# Substitutions in a nanobody against an Agromyces DUF6461 protein

The target was a DUF6461 domain-containing protein from Agromyces, possibly just one domain of it. The site was a patch of strands and loops with a helix at its edge, mixing aromatic and acidic side chains.

Target sequence: MSGPRVNVHALLEAFGPEAGALPDCYAEGSAASDWPLLVDAFRQTGWVVRWNSDGSPVLAETAASRLADGDSIRVHPTSSVQVNFFDWGEVAFDFDLRELTDQSAADAVCDVITLVGTALGRDVRAFGEGDTNNAALCFSVTDQRIGLRPSTAG

Starting nanobody (VHH): QVQLVESGGGLVQAGGSLRLSCAASGITGRILKMGWYRQAPGKERELVAGISSRSGFTYYADSVKGRFTISRDNAKNTVYLQMNSLKPEDTAVYYCAAFIDDGTQRLYWGQGTQVTVSS

Predicted structure:
């Protein structure tokens, strides 16, 4: 992705030390019908994409039904970073802040968020523990950009 | 072994209220999200409400927005569903569900509690 990079230190600071390890991310307004589109987008990346339950390859045409049955999709944009996708009424996913040990890891997570947003044409918001009205990291479909939002309204 | 135990179901007249509770036990990993699904006879199971155990972010199906409220007590691994202004269309078995990461991220189900709304 050719957009501005999010500095790894600023990203970690925005979620804060009390945010827990796994920020919650959502593609706003998405639905089960979006899973085939997203899975097809994953295939174009060359990322490793597997079912969590048995490690099998994810097929676009069966993804929505298998997610509805409670499975989840593990995506590795790099070997050191995993992002896990769930059907939670919307396309939902999380990543592990503890894996963001360098700029390359932060870039990988931001690439996943950007891909979700561009593939689905929807804003993607990532929340840490705390105020659910202030996402710390967002992809804006209007701006076609990922960026940090201030978390300190308090 | 992970167990999800629901309580609070029953028979209620239309317009009434019920409060469901679900306690998770036997957890060997981390609870990521908890929520409630429902299934009426002859229909597919649907997610009704969910809440992140970490961020507190909530989801509601359109059919229940403004009437149902999900809340959590992370110290007790418990989720609640306050159901107000109940309609006969809300009649279903309500299942507690939890996404848990114990080496594999999976959704676990309770045994269900019947909610019946009479007209």
């Amino acid at each position: 992705m050719s957009g501005p990079r999010v500095n790894v230190h600023a990203l970690l600071e925005a979620f804060g030390p009390e945010a827990g390890a796994l920020p919650d991310c959502y593609a706003e307004g998405s639905a089960a019908s979006d899973w085939p589109l997203l899975v097809d987008a994953f295939r174009q990346t060359g990322w490793v994409v597997r079912w969590n339950s048995d490690g099998s390859p994810v097929l676009a045409e069966t993804a929505a039904s298998r997610l509805a049955d409670g499975d989840s999709i593990r995506v590795h944009p790099t070997s050191s970073v995993q992002v896990n996708f769930f059907d939670w009424g919307e396309v939902a996913f999380d990543f592990d802040l503890r894996e963001l040990t360098d700029q390359s890891a932060a870039d990988a997570v931001c690439d996943v968020i950007t891909l979700v947003g561009t593939a689905l044409g929807r804003d993607v918001r990532a929340f840490g523990e705390g105020d659910t009205n202030n996402a710390a990291l967002c992809f804006s479909v209007t701006d076609q950009r990922i960026g940090l939002r201030p978390s300190t309204a308090g | 072994q992970v167990q999800l135990v629901e309580s609070g179901g029953g028979l209620v007249q239309a317009g009434g209220s019920l409060r469901l509770s679900c306690a998770a036990s036997g957890i060997t990993g981390r609870i990521l999200k908890m929520g409630w699904y429902r299934q009426a006879p002859g229909k597919e199971r649907e997610l009704v409400a969910g809440i992140s155990s970490r961020s507190g972010f909530t989801y509601y199906a359109d059919s229940v927005k403004g009437r149902f409220t999900i809340s959590r007590d992370n110290a007790k691994n418990t989720v609640y569903l306050q159901m107000n202004s109940l309609k006969p269309e809300d009649t279903a078995v309500y299942y507690c569900a939890a996404f848990i990461d114990d080496g594999t991220q999976r959704l676990y189900w309770g045994q269900g509690t019947q909610v019946t709304v009479s007209s």

Numbering runs sequentially along each chain, without an antibody scheme. Nothing was tested at the bench: all structures and binding effects were computed.

Initially, the binder's CDR2 lay against target D24 and Y26, while CDR3 ran past target G70, S72 and F86. Target W88 touched binder K33, L47 and F99. A script chose the substitutions, making each mutant from the running best.

## K33->F

Introduced into this binder, K33->F was a large improvement for predicted binding. In CDR1, the lysine had formed a salt bridge with target D24 and leaned on Y26 and W88. The phenylalanine kept only W88, but a nonpolar side chain probably suited that indole better than a charge did. Binder R30 also gained a salt bridge to target E129, and binder R54 a backbone hydrogen bond to G130. This mutant became the running best.

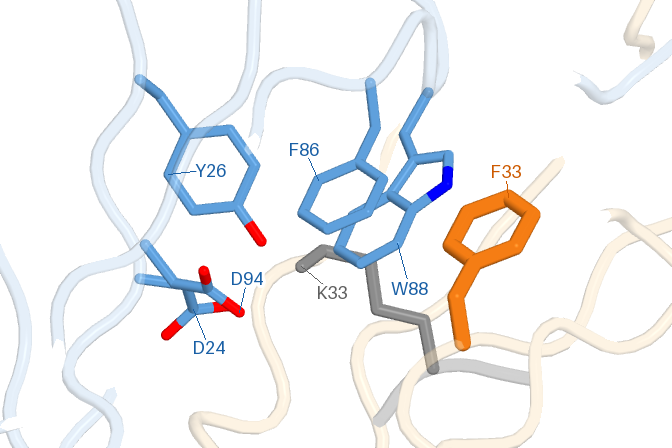
K33->F near target D24, Y26, F86 and W88, with the old side chain gray, the new one orange and target residues blue. Throughout, dashed lines are the polar contacts of just the one model drawn; the text goes by what most predictions agree on, which may be fewer bonds.

## F33->K and Q105->R

Honestly, the F33->K, Q105->R mutant looked like a wash in the predictions. The lysine recovered its salt bridge with target D24. In CDR3, the arginine gave up glutamine's hydrogen bond to target N52 but reached N84 and paired with D94. Since lysine at 33 had done much worse alongside Q105, the arginine plausibly compensated for it. Neither substitution was kept.

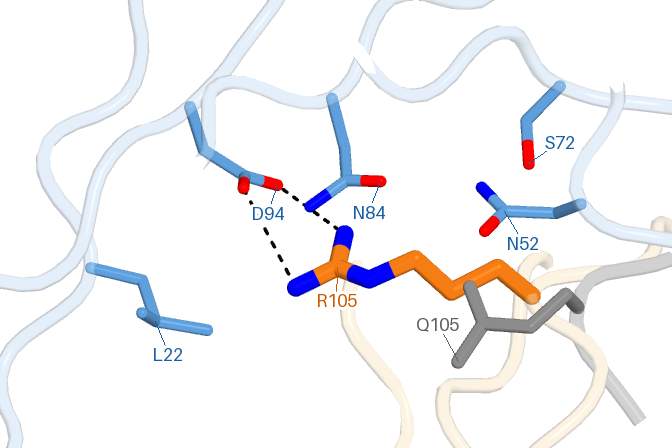
Q105->R near target N52, S72, N84 and D94.

## S55->A and F57->V

Status of S55->A with F57->V: predicted affinity fell far below the running best. In CDR2, alanine lost serine's hydrogen bond to target D24 and only grazed T132, while binder S52 also let go of D24. Valine still touched target Y26, though with less surface to offer than phenylalanine. The cost could not be assigned to either substitution alone, and both were dropped.

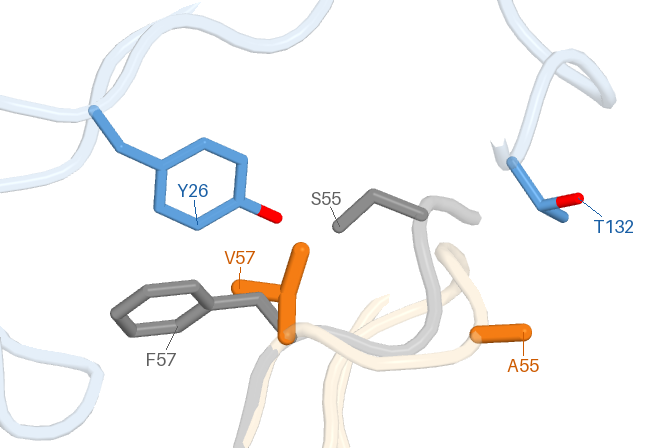
S55->A and F57->V near target Y26 and T132, with the old binder laid onto the new pose.

## F99->D

The model suggested that F99->D severely hindered recognition of the target. This CDR3 phenylalanine had rested against target S72, F86 and W88, and the aspartate mutant could not be placed with any confidence. A small, charged group was presumably a poor replacement in that aromatic cluster, so F99 stayed.

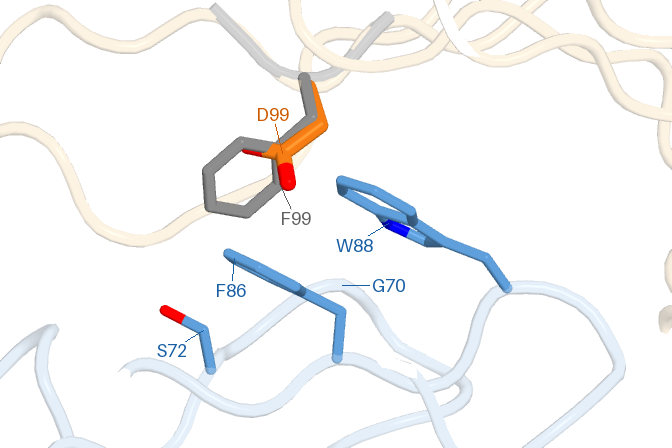
F99->D laid onto the earlier design's pose, near target G70, S72, F86 and W88.

## F57->R

Swapping in F57->R was predicted to make a much stronger binder. The phenylalanine had simply lain against target Y26. Arginine preserved that contact and added salt bridges to target E28 and E90, so its length and charge apparently let it serve both the ring and the acids. This mutant became the running best, carrying F33 and R57.

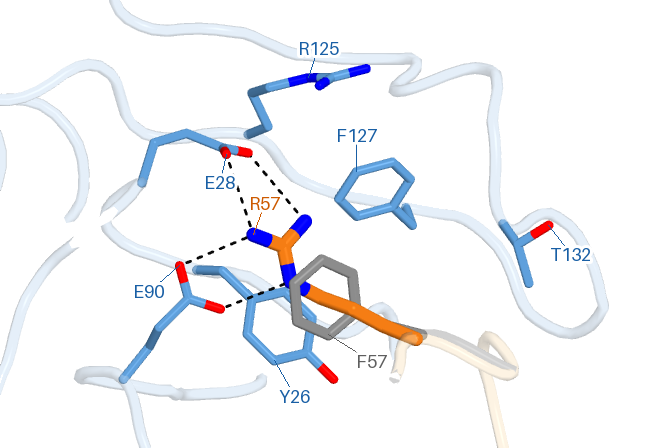
F57->R near target Y26, E28, E90 and F127.

## R30->T

Introducing R30->T was expected to leave binding intact. The CDR1 arginine's salt bridge to target E129 disappeared, and threonine found no stable partner. Binder S55 also lost its hold on target D24. Neither interaction seemed essential, but with nothing gained, R30 stayed.

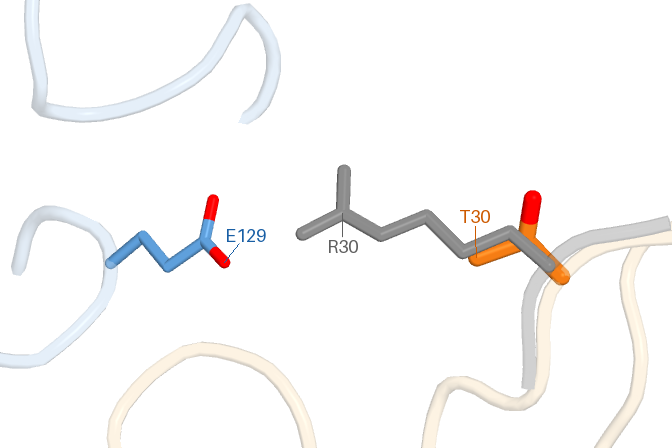
R30->T beside target E129.

## R57->A

In this binder, R57->A was a major setback for predicted binding, and no reliable pose emerged. A methyl group could hardly cover target Y26 or reach E28 and E90 as arginine had. Since phenylalanine had supported a pose without those salt bridges, side-chain size probably mattered as well as charge. R57 was retained.

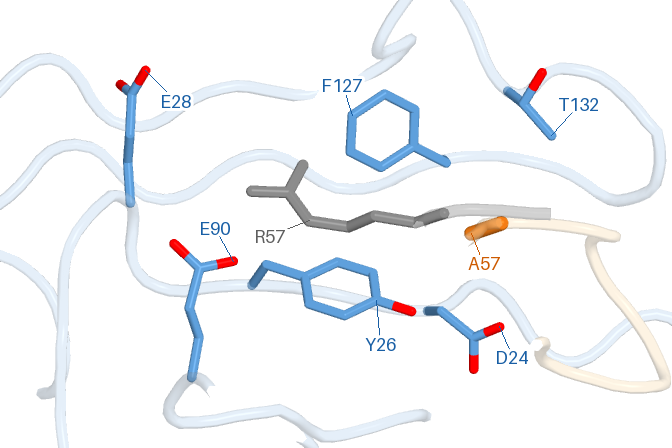
R57->A near target Y26, E28, E90 and F127.

## Q105->N

The Q105->N mutant looked like a wash for computed binding. The shorter amide lost the hydrogen bond to target N52 but still touched that residue. The binder's backbone hydrogen bond to target S72 survived, as it had with arginine, suggesting that the main chain did much of the work here. Q105 stayed.

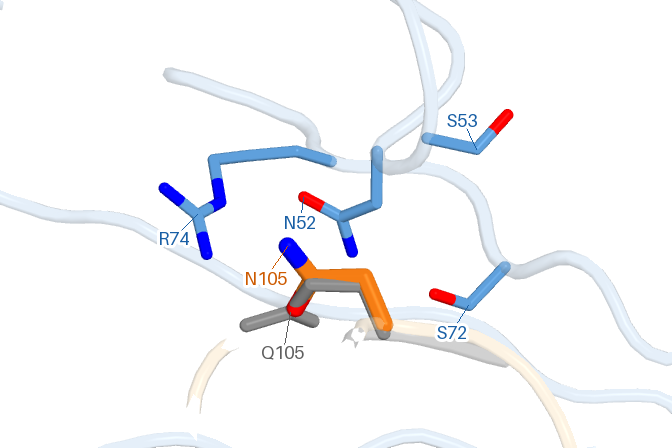
Q105->N near target N52, S53, S72 and R74.

## L32->Y

Status of L32->Y: predicted affinity was retained. The CDR1 leucine had touched target W88, and tyrosine reached F86 as well. Elsewhere, binder S55 gained a hydrogen bond to target Y26, while binder F99 lost contact with S72 and Q105 lost its hydrogen bond to N52. Gains and losses may have cancelled, and the substitution was not kept.

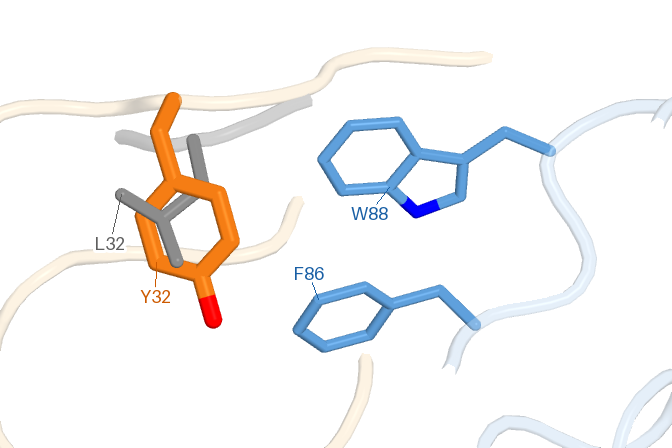
L32->Y beside target F86 and W88.

## F33->L

The model suggested that F33->L did not affect recognition of the target. Leucine contacted target F86 as well as W88, where phenylalanine had touched only W88. Binder Y37 also moved against W88 as binder L32 lost it. Position 33 therefore seemed to need hydrophobic bulk more than a ring specifically. F33 remained.

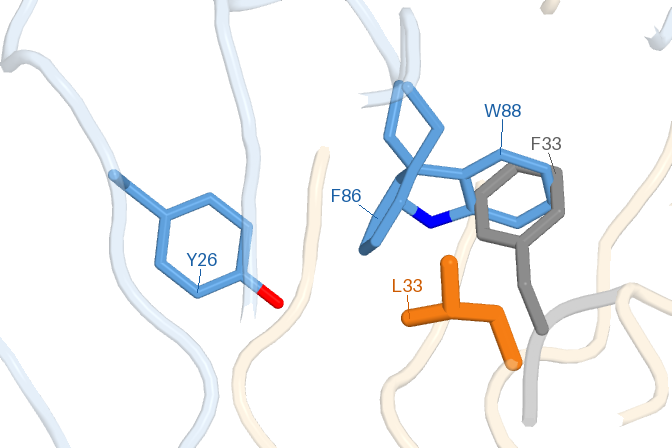
F33->L near target Y26, F86 and W88.

## F33->Y and G56->Y

Swapping in F33->Y and G56->Y left an equally good binder, by prediction. Tyrosine at 33 sat against target W88 as phenylalanine had. In CDR2, glycine had only brushed target T132, whereas tyrosine lay against both G130 and T132. Binder L32 lost W88 and binder R54 slipped off E129. The added bulk brought no net benefit, and neither substitution was carried forward.

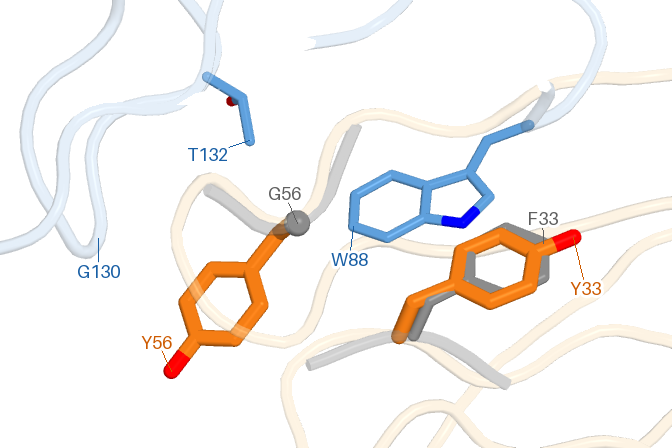
G56->Y and F33->Y near target W88, G130 and T132.

## Q105->F

Introducing Q105->F left modelled binding essentially unchanged. The ring could not make glutamine's hydrogen bond to target N52, but it lay against N52 and N84, and the backbone bond to S72 persisted. Tolerance of such different chemistry again pointed to the main chain as the constant feature. Glutamine was kept.

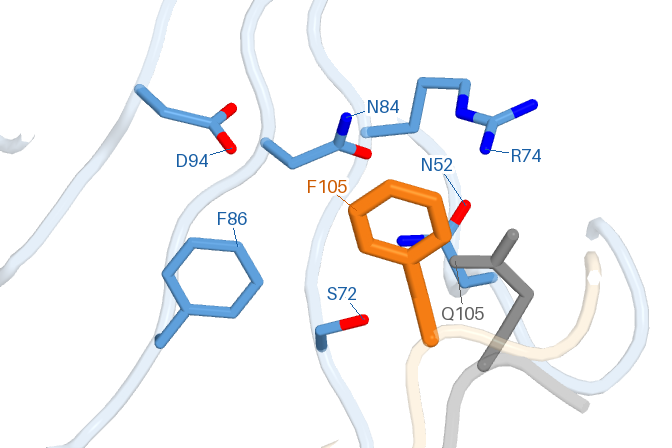
Q105->F near target N52, S72, R74 and N84.

## S55->N and T104->V

Introduced together, S55->N and T104->V were an improvement for predicted binding. Serine had hydrogen-bonded to target D24, while asparagine bonded to Y26 and rested on F127. In CDR3, threonine had no lasting contact by this stage, whereas the similarly shaped but nonpolar valine settled against target N52.

Binder Q105 traded its hydrogen bond to target N52 for one to D94, binder W109 met D69, and binder S52 released D24. Neither substitution was tried alone, so the credit belonged to the pair. Both entered the running best.

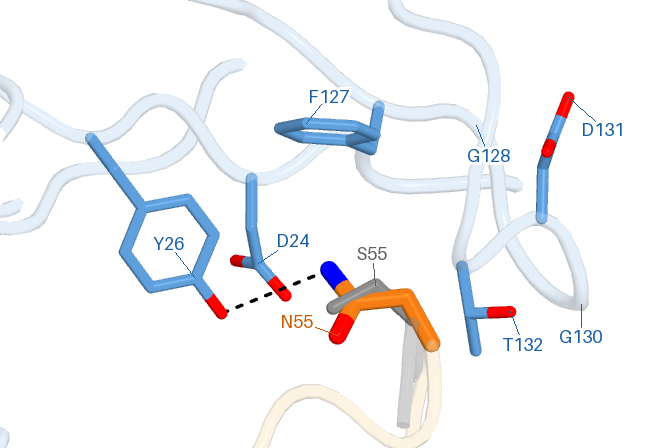
S55->N near target D24, Y26, F127 and T132.

## L107->F

Honestly, the L107->F mutant looked like a draw in the model. Both side chains at this CDR3 position lay against target G70, and both versions kept the hydrogen bond between the two backbones. Phenylalanine also reached target W88, but the contacts did not explain why that brought no gain. L107 stayed.

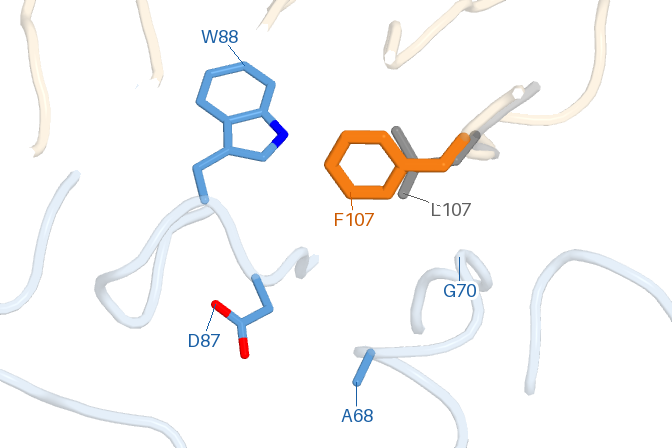
L107->F near target A68, G70, D87 and W88.

## R30->T with N55 and V104 in place

Status of R30->T in this background: predicted affinity matched the running best. Threonine again gave up the salt bridge to target E129 without replacing it, while binder R54 picked up contact with target L22. The salt bridge thus appeared dispensable in both backgrounds, perhaps because water competed for it. The substitution was not adopted.

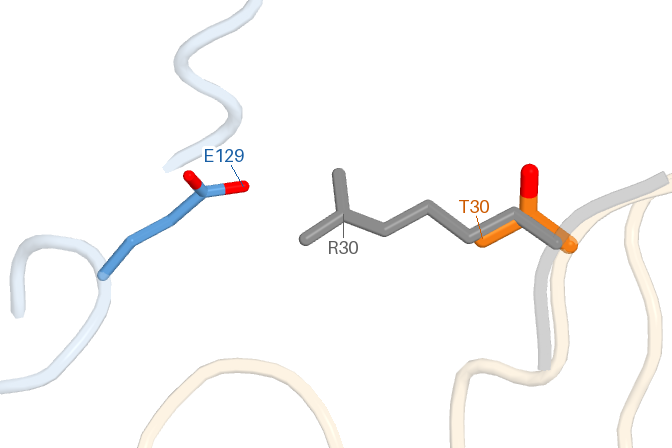
R30->T next to target E129.

## Y59->D

The model suggested that Y59->D badly hindered recognition of the target. The CDR2 tyrosine had lain on target G89, and the aspartate mutant had no trustworthy pose. Glycine leaves backbone exposed for a flat ring to cover. Aspartate probably lost that fit while also bringing negative charge near target E90. Y59 was retained.

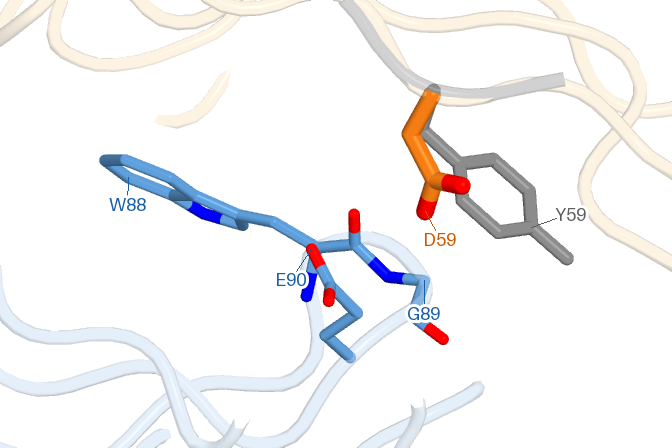
Y59->D laid onto the earlier design's pose, near target W88, G89 and E90.

## What this target wants from a binder

The best design overall carried K33->F, F57->R, S55->N and T104->V. Its predicted binding was far better than the start's, and its modelled interface was confident.

Final sequence: QVQLVESGGGLVQAGGSLRLSCAASGITGRILFMGWYRQAPGKERELVAGISSRNGRTYYADSVKGRFTISRDNAKNTVYLQMNSLKPEDTAVYYCAAFIDDGVQRLYWGQGTQVTVSS

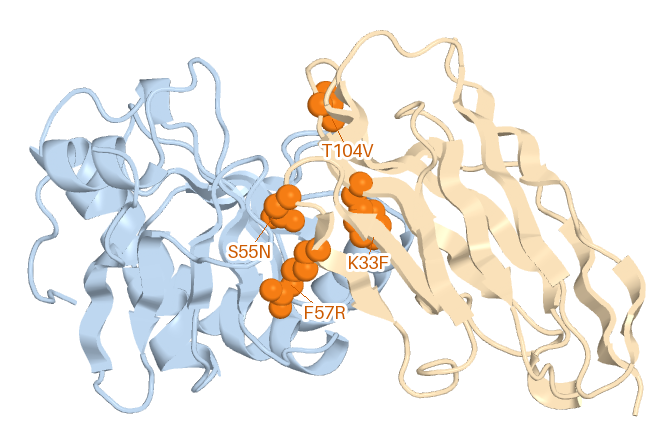
The whole final complex, with the target pale blue, the binder pale orange and side chains that differ from the start as orange spheres.

The predictions favored hydrophobic cover for target W88 and F86. Binder F99 touched both, with L32, F33 and L47 also around W88. Position 33 did about equally well with phenylalanine, leucine or, in a double mutant, tyrosine. Nearby, binder Y59 supplied a ring over target G89.

They also favored a long, positive side chain at binder position 57, where arginine lay on target Y26 and paired with E28 and E90. Binder N55 and V104 helped as a pair. Binder R54 formed salt bridges with target D24 and D94, and framework R45 with D69, though neither was substituted to test its importance.

Binder positions 105 and 107 made backbone hydrogen bonds to target S72 and G70 and accepted the other side chains tried, while R30 looked optional. The things to avoid, by prediction, were aspartate at 59 or 99, alanine at 57, the combination of A55 and V57, and lysine at 33 without a compensating substitution.